Client: Which surface does my nanobody cover on its target, a glutaredoxin family protein from Bacillaceae?
The target sequence is MNKKKLVMYSKDQCHLCKKAKEAVQPLLEEFDLIFEEIDIYQDDELIERYSLMIPVVEYEGEMLLYGQVTKDSLRKRLLKQMPID
The starting nanobody is QVQLQESGGGLVQAGGSLRLSCAASGRIDDFFSVGWYRQAPGKERELVATIFDDGDTGYADSVRGRFTIARDNAKNTVYLQMNSLNPEDTAVYYCNAFKYWGRRRGLEPYWGQGTQVTVSS

The predicted pose of the binder on its target:
């Protein structure tokens, strides 16, 4: 059984990306998530798509937030994605 | 196609205020986000403020506490109230929106033409 994944599109030397990563950390344990950070500058298609939006945070392929990401805003969005089993 | 039209730019003295408007040809409550970017001469375009579909807002640190983004769904317009302006706020301001396309998960971006804001000392 695989854990669900939170993906952040980012780049090096990105102040907002650093703040977003700090916001993500406590949520990984709370929601039992795997975290993957992808550097958009490794792929021209990612640069074209995301360069004006980074950091971009996605849960299982669906965008949650971009730009100014806080723990509280991200948590609110993650809760909406969670099934009520 | 969605069209975005900015207005409200101009010349203002430092310490002054301006309100930018972004009018959309479609329903703005159908958008994932609406926001403002700015680009000063010789600099990269930067994200200034965003309002998301759930009403949450985000601001660049350089404008937090001075700028307020708001959405008026009845007028199909997003506003950026800019207070306590300083010369470093001088830039072309662009309205930007992202919309889900049908049942697709992808986001389609829309941009306005830009409005000049100039703050003199």
């Amino acid at each position: 059984m695989n854990k669900k994944k939170l993906v952040m599109y980012s780049k090096d030397q990105c102040h907002l990306c650093k703040k977003a990563k700090e916001a993500v950390q406590p949520l990984l344990e709370e929601f039992d998530l795997i975290f993957e950070e992808i550097d958009i500058y490794q792929d021209d298609e990612l640069i074209e798509r995301y360069s004006l939006m980074i950091p971009v945070v996605e849960y299982e392929g669906e965008m949650l937030l971009y730009g100014q990401v806080t723990k509280d805003s991200l948590r609110k969005r993650l809760l909406k994605q969670m099934p009520i089993d | 196609q969605v069209q975005l039209q900015e207005s409200g730019g101009g010349l203002v003295q430092a310490g002054g205020s301006l309100r930018l408007s972004c009018a959309a040809s479609g329903r703005i409550d159908d958008f994932f986000s609406v926001g403002w970017y700015r680009q000063a001469p010789g600099k990269e375009r930067e994200l200034v403020a965003t309002i998301f579909d759930d009403g949450d807002t985000g601001y660049a640190d350089s404008v937090r506490g001075r700028f307020t983004i708001a959405r008026d769904n009845a007028k199909n317009t997003v506003y950026l109230q800019m207070n306590s302006l300083n010369p470093e706020d001088t830039a072309v301001y662009y309205c930007n929106a992202f919309k889900y396309w049908g049942r697709r998960r992808g986001l389609e971006p829309y941009w306005g033409q830009g409005t000049q804001v100039t703050v003199s000392s």

Consultant: It covers a strand bearing the target's Met63, Leu65 and Tyr66, flanked by helical patches: Leu52 and Met53 in one, and the positively charged Lys76, Arg77 and Lys80 in another. Nanobody numbering here is sequential. Every structure and outcome reflects a computer prediction, not an experiment.

Client: True or false: p.Ser33Pro would outperform the starting design.

Consultant: False, it is predicted to do far worse. Binder Ser33 in CDR1 hydrogen-bonds to target Tyr66 and rests against it. With proline, no reliable binding pose emerges, perhaps because it removes the hydroxyl and constrains the backbone.

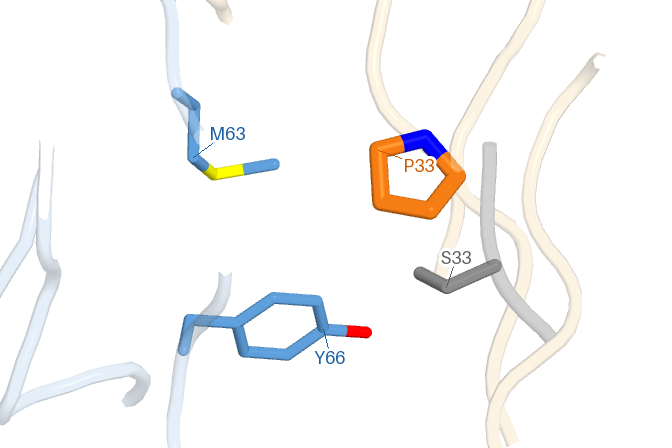
The p.Ser33Pro edit near target Met63 and Tyr66, with the old side chain gray, the new one orange and target residues blue. Only one of the repeated predictions is pictured each time, with dashes for its possible hydrogen bonds; the text counts only contacts that most of the models share.

Client: Would p.Phe52Leu, p.Asp53Asn and p.Gly106Glu together be worth keeping?

Consultant: No, predicted binding declines. In CDR2, Phe52 lies against target Leu65 and Tyr66, whereas leucine meets Arg77 instead. Asn53 reduces a salt bridge with that arginine to a hydrogen bond, and Glu106 in CDR3 finds no stable partner. Either CDR2 change could contribute, but this round cannot separate them.

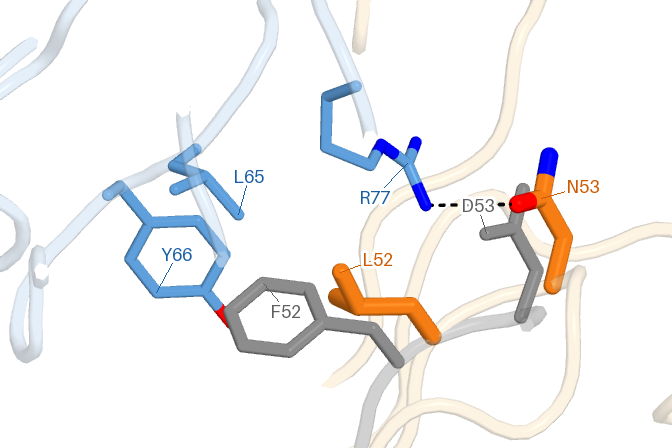
The p.Phe52Leu and p.Asp53Asn edits beside target Leu65, Tyr66 and Arg77.

Client: Rate the combination of p.Ser33Phe, p.Phe52Tyr and p.Asp54Ser.

Consultant: Most likely very harmful, with no dependable pose predicted. Binder position 33 trades its hydroxyl for bulk, ring 52 gains a hydroxyl, and position 54 loses the charge that pairs with target Lys76, Arg77 and Lys80. No single edit can take the blame.

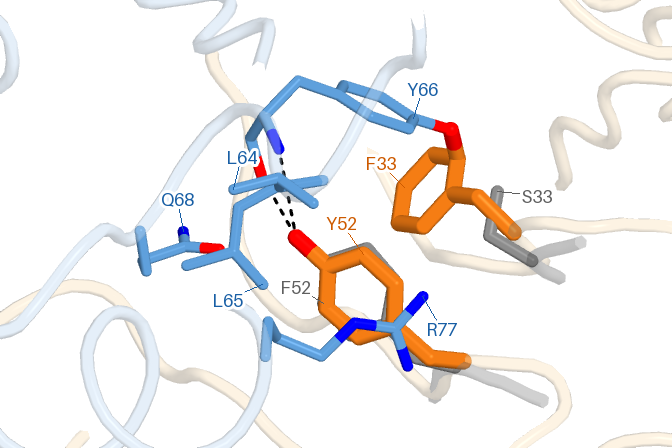
The p.Phe52Tyr and p.Ser33Phe edits with target Leu64, Leu65, Tyr66, Gln68 and Arg77.

Client: Which direction does binding move with p.Arg105Met?

Consultant: It stays about flat in the prediction. This CDR3 arginine forms a salt bridge with target Glu62, while methionine makes no lasting contact, so the bridge seems dispensable.

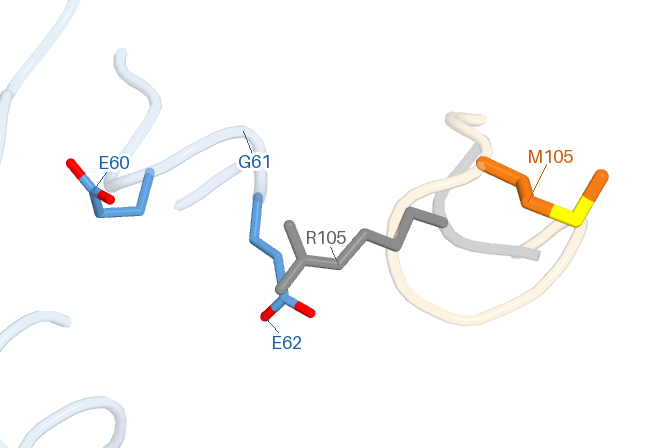
The p.Arg105Met edit near target Glu60, Gly61 and Glu62.

Client: I'm worried p.Phe52Trp might wreck binding. Should I be?

Consultant: No, predicted binding hardly changes. The larger ring keeps target Leu65 and exchanges Tyr66 for Gln68, which also gains a hydrogen bond from binder Thr50. The site appears to accommodate a bigger aromatic without rewarding it.

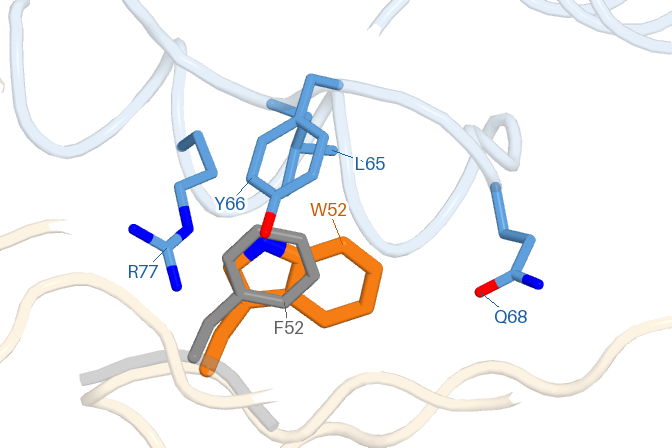
The p.Phe52Trp edit among target Leu65, Tyr66, Gln68 and Arg77.

Client: True or false: p.Gly58Asp would beat the working design.

Consultant: False, it is expected to underperform. Gly58 in CDR2 only grazes target Gln68, while aspartate presses against it. The added contact may crowd that spot or partly bury an unpaired charge.

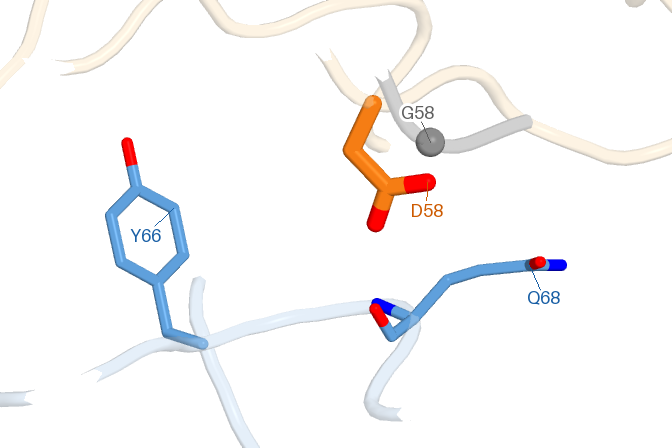
The p.Gly58Asp edit beside target Tyr66 and Gln68.

Client: If p.Phe98Gln were adopted, would it be worth keeping?

Consultant: Yes, modelled binding improves, and it joins the working design. At this CDR3 position, both phenylalanine and the slimmer, polar glutamine sit against target Met53 and Tyr66. The contacts leave the gain unexplained.

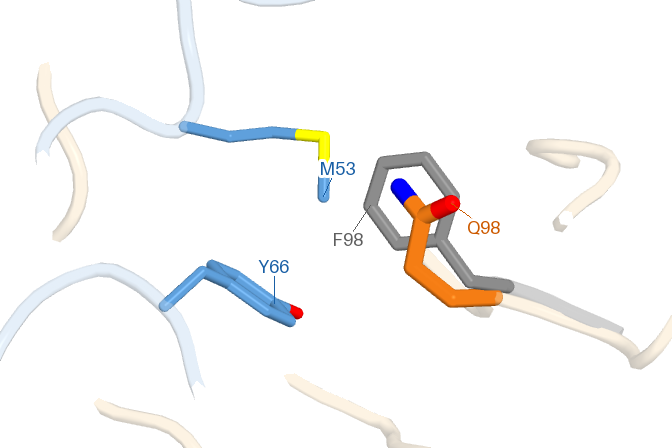
The p.Phe98Gln edit against target Met53 and Tyr66.

Client: How do you rate p.Phe52Ile?

Consultant: Strongly harmful, the prediction says. Like leucine earlier, isoleucine gives up target Leu65 and Tyr66 and touches Arg77. Here the edit stands alone, suggesting that hydrophobicity is not enough and that this surface suits a flat ring.

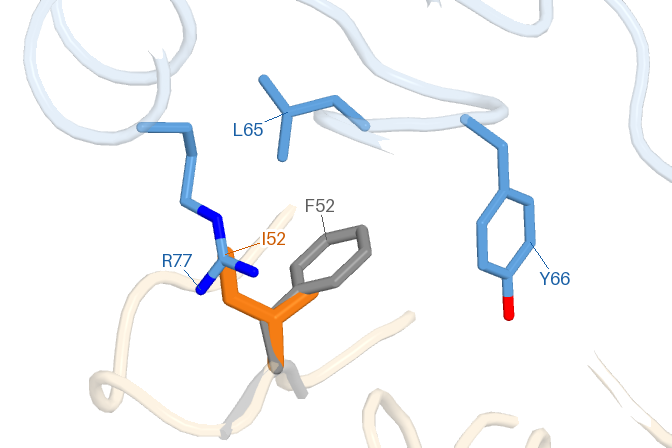
The p.Phe52Ile edit with target Leu65, Tyr66 and Arg77.

Client: Which way does binding go with p.Asp56Glu?

Consultant: Essentially nowhere, as computed, so Asp56 stays. The longer CDR2 side chain keeps the salt bridge to target Lys76 and also reaches Ser73. Either acid apparently serves.

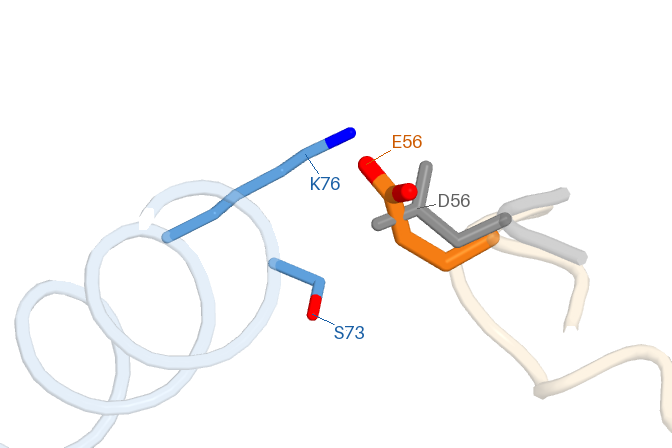
The p.Asp56Glu edit near target Ser73 and Lys76.

Client: Should I worry about p.Asp54Lys?

Consultant: Yes, binding is predicted to worsen sharply. In the working design, Asp54 pairs with target Arg77. Lysine instead lies against Arg77 and Lys80, placing positive charge among positive charges, which probably explains the drop. Binder Asp56 also shifts its salt bridge from Lys76 to Arg77.

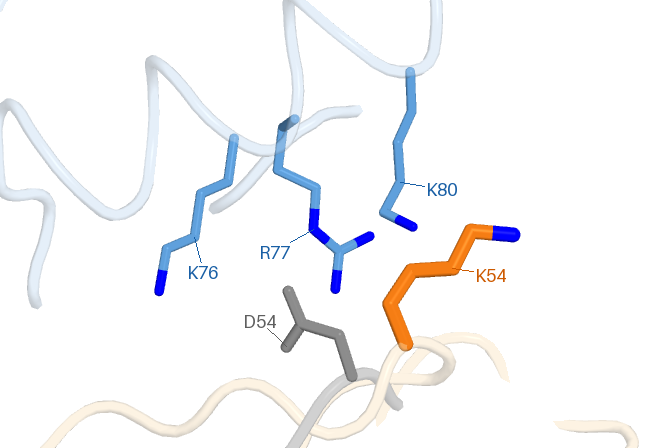
The p.Asp54Lys edit facing target Lys76, Arg77 and Lys80.

Client: True or false: p.Arg105Gly would come out ahead.

Consultant: False, the two are predicted to tie. Arg105 has no stable partner in the working design, and glycine merely brushes target Gly61 and Glu62. As with methionine, little seems to depend on this side chain.

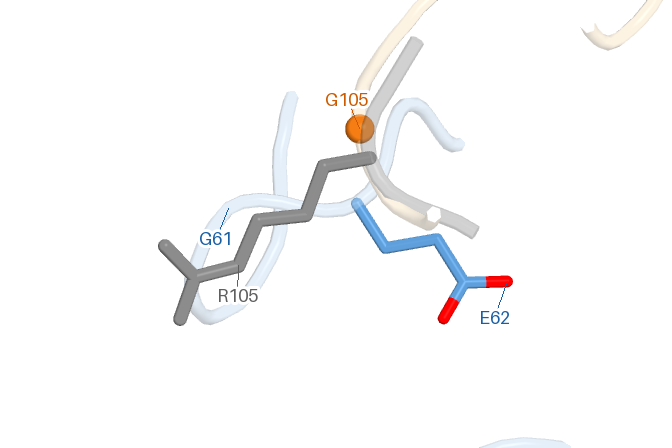
The p.Arg105Gly edit near target Gly61 and Glu62.

Client: Would p.Phe52Tyr on its own be worth adopting?

Consultant: Yes, predicted binding improves, and it is carried forward. Tyrosine keeps target Leu65 and Tyr66, adds contact with Arg77 and hydrogen-bonds to the Tyr66 backbone. Binder Thr50 also settles against Tyr66. The hydroxyl plausibly anchors an already well-placed ring, so the earlier triple edit's collapse more likely involves position 33 or 54.

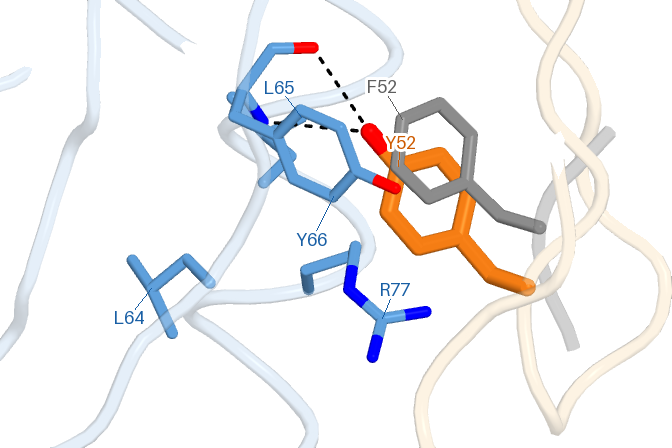
The p.Phe52Tyr edit among target Leu64, Leu65, Tyr66 and Arg77.

Client: What is your rating of p.Gln98Tyr?

Consultant: Most likely neutral for predicted binding, so glutamine stays. Tyrosine meets the same target residues, Met53 and Tyr66. A ring evidently can fit here, so size alone is unlikely to explain glutamine's edge over phenylalanine.

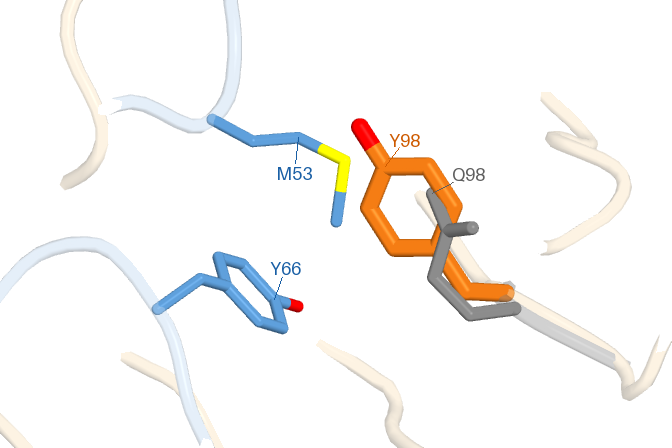
The p.Gln98Tyr edit against target Met53 and Tyr66.

Client: Where does binding move with p.Gln98Leu, p.Tyr100Phe and p.Arg103Gly together?

Consultant: It stays roughly level in the model, and none is kept. Leu98 still touches target Met53 and Tyr66, while CDR3 positions 100 and 103 lack stable contacts before and after. Position 98 may not need polarity, though the edits could offset each other.

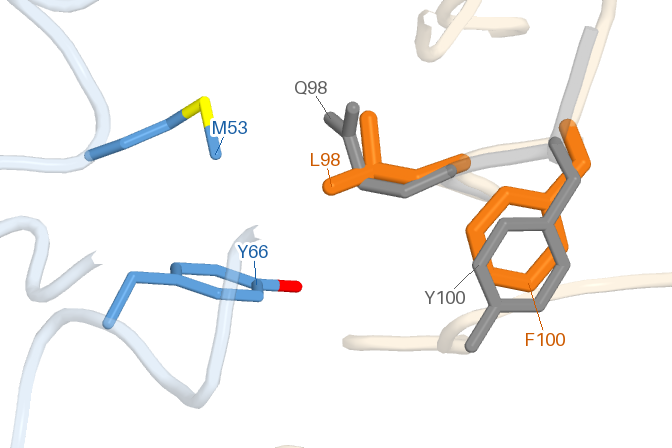
The p.Gln98Leu and p.Tyr100Phe edits with target Met53 and Tyr66.

Client: I'm worried about p.Tyr100Leu. Should I be?

Consultant: Yes, binding is expected to weaken. Neither residue steadily touches the target, but binder Gln98 loses target Tyr66 while binder Leu107 picks up Met53. Since the variant with phenylalanine holds level, a ring at 100 may help shape CDR3.

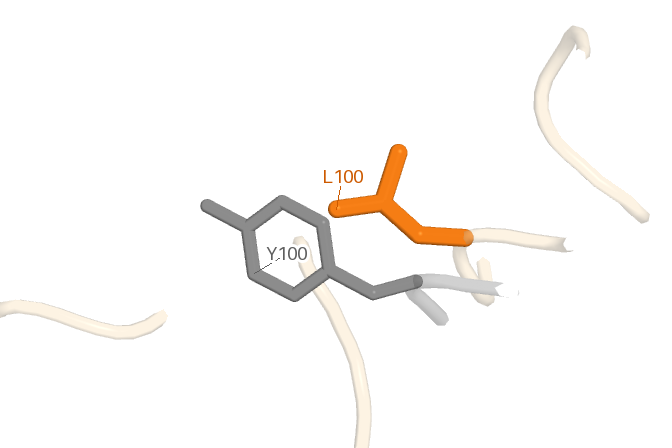
The p.Tyr100Leu edit, with no target residue close enough to be drawn.

Client: True or false: p.Asp53Tyr, p.Gln98Tyr and p.Leu107Pro together would outperform the working design.

Consultant: True, they are predicted to, and all are kept. Tyr53 gives up the salt bridge to target Arg77 and only skims it and Gln81, while binder Asp56 gains bridges to Arg77 and Lys80. Tyr98 retains target Met53 and Tyr66. In CDR3, Pro107 nestles against target Arg49, Tyr50 and Met53, where leucine touches Met63, and binder Tyr100 gains a hydrogen bond to the target's Gly61 backbone. Proline may reseat the loop, but because Tyr98 alone is neutral and the others are not isolated, the credit belongs to the set.

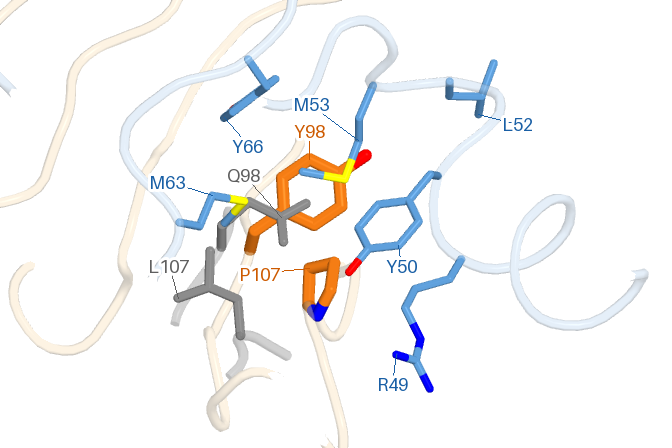
The p.Gln98Tyr and p.Leu107Pro edits with target Arg49, Tyr50, Leu52, Met53, Met63 and Tyr66.

Client: Which design is best overall?

Consultant: That one, with a confidently modelled interface and far better predicted binding than the start. Relative to the start, it carries p.Phe52Tyr, p.Asp53Tyr, p.Phe98Tyr and p.Leu107Pro.
Its sequence is QVQLQESGGGLVQAGGSLRLSCAASGRIDDFFSVGWYRQAPGKERELVATIYYDGDTGYADSVRGRFTIARDNAKNTVYLQMNSLNPEDTAVYYCNAYKYWGRRRGPEPYWGQGTQVTVSS

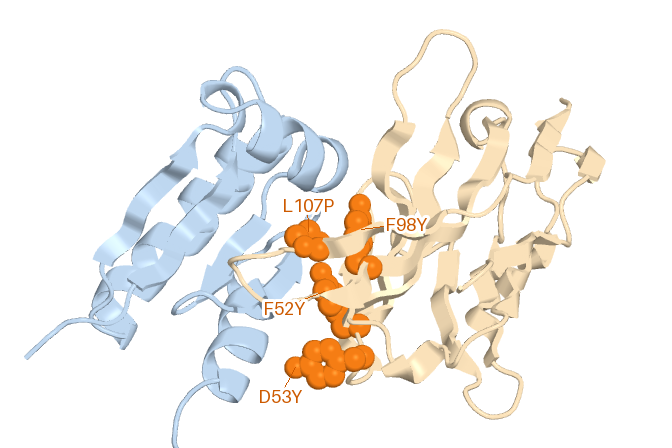
The final complex, with the target pale blue, the binder pale orange and side chains that differ from the start as orange spheres.

Client: So what does this target want from a binder?

Consultant: The predictions favor enclosing target Tyr66, with binder Ser33 hydrogen-bonding to it and an aromatic at 52, preferably tyrosine, also covering Leu65. They favor acids at binder 54 and 56, facing target Lys76, Arg77 and Lys80. Binder 98 accepts glutamine or tyrosine against target Met53, while 105 looks free to vary. The best model also has a ring at binder 100, Pro107 against the target's Arg49 and Tyr50, and framework Tyr37 and Trp111 on target Leu52, though those framework residues go untested. The predictions argue against proline at binder 33, branched aliphatic side chains at 52, lysine at 54, aspartate at 58 and leucine at 100.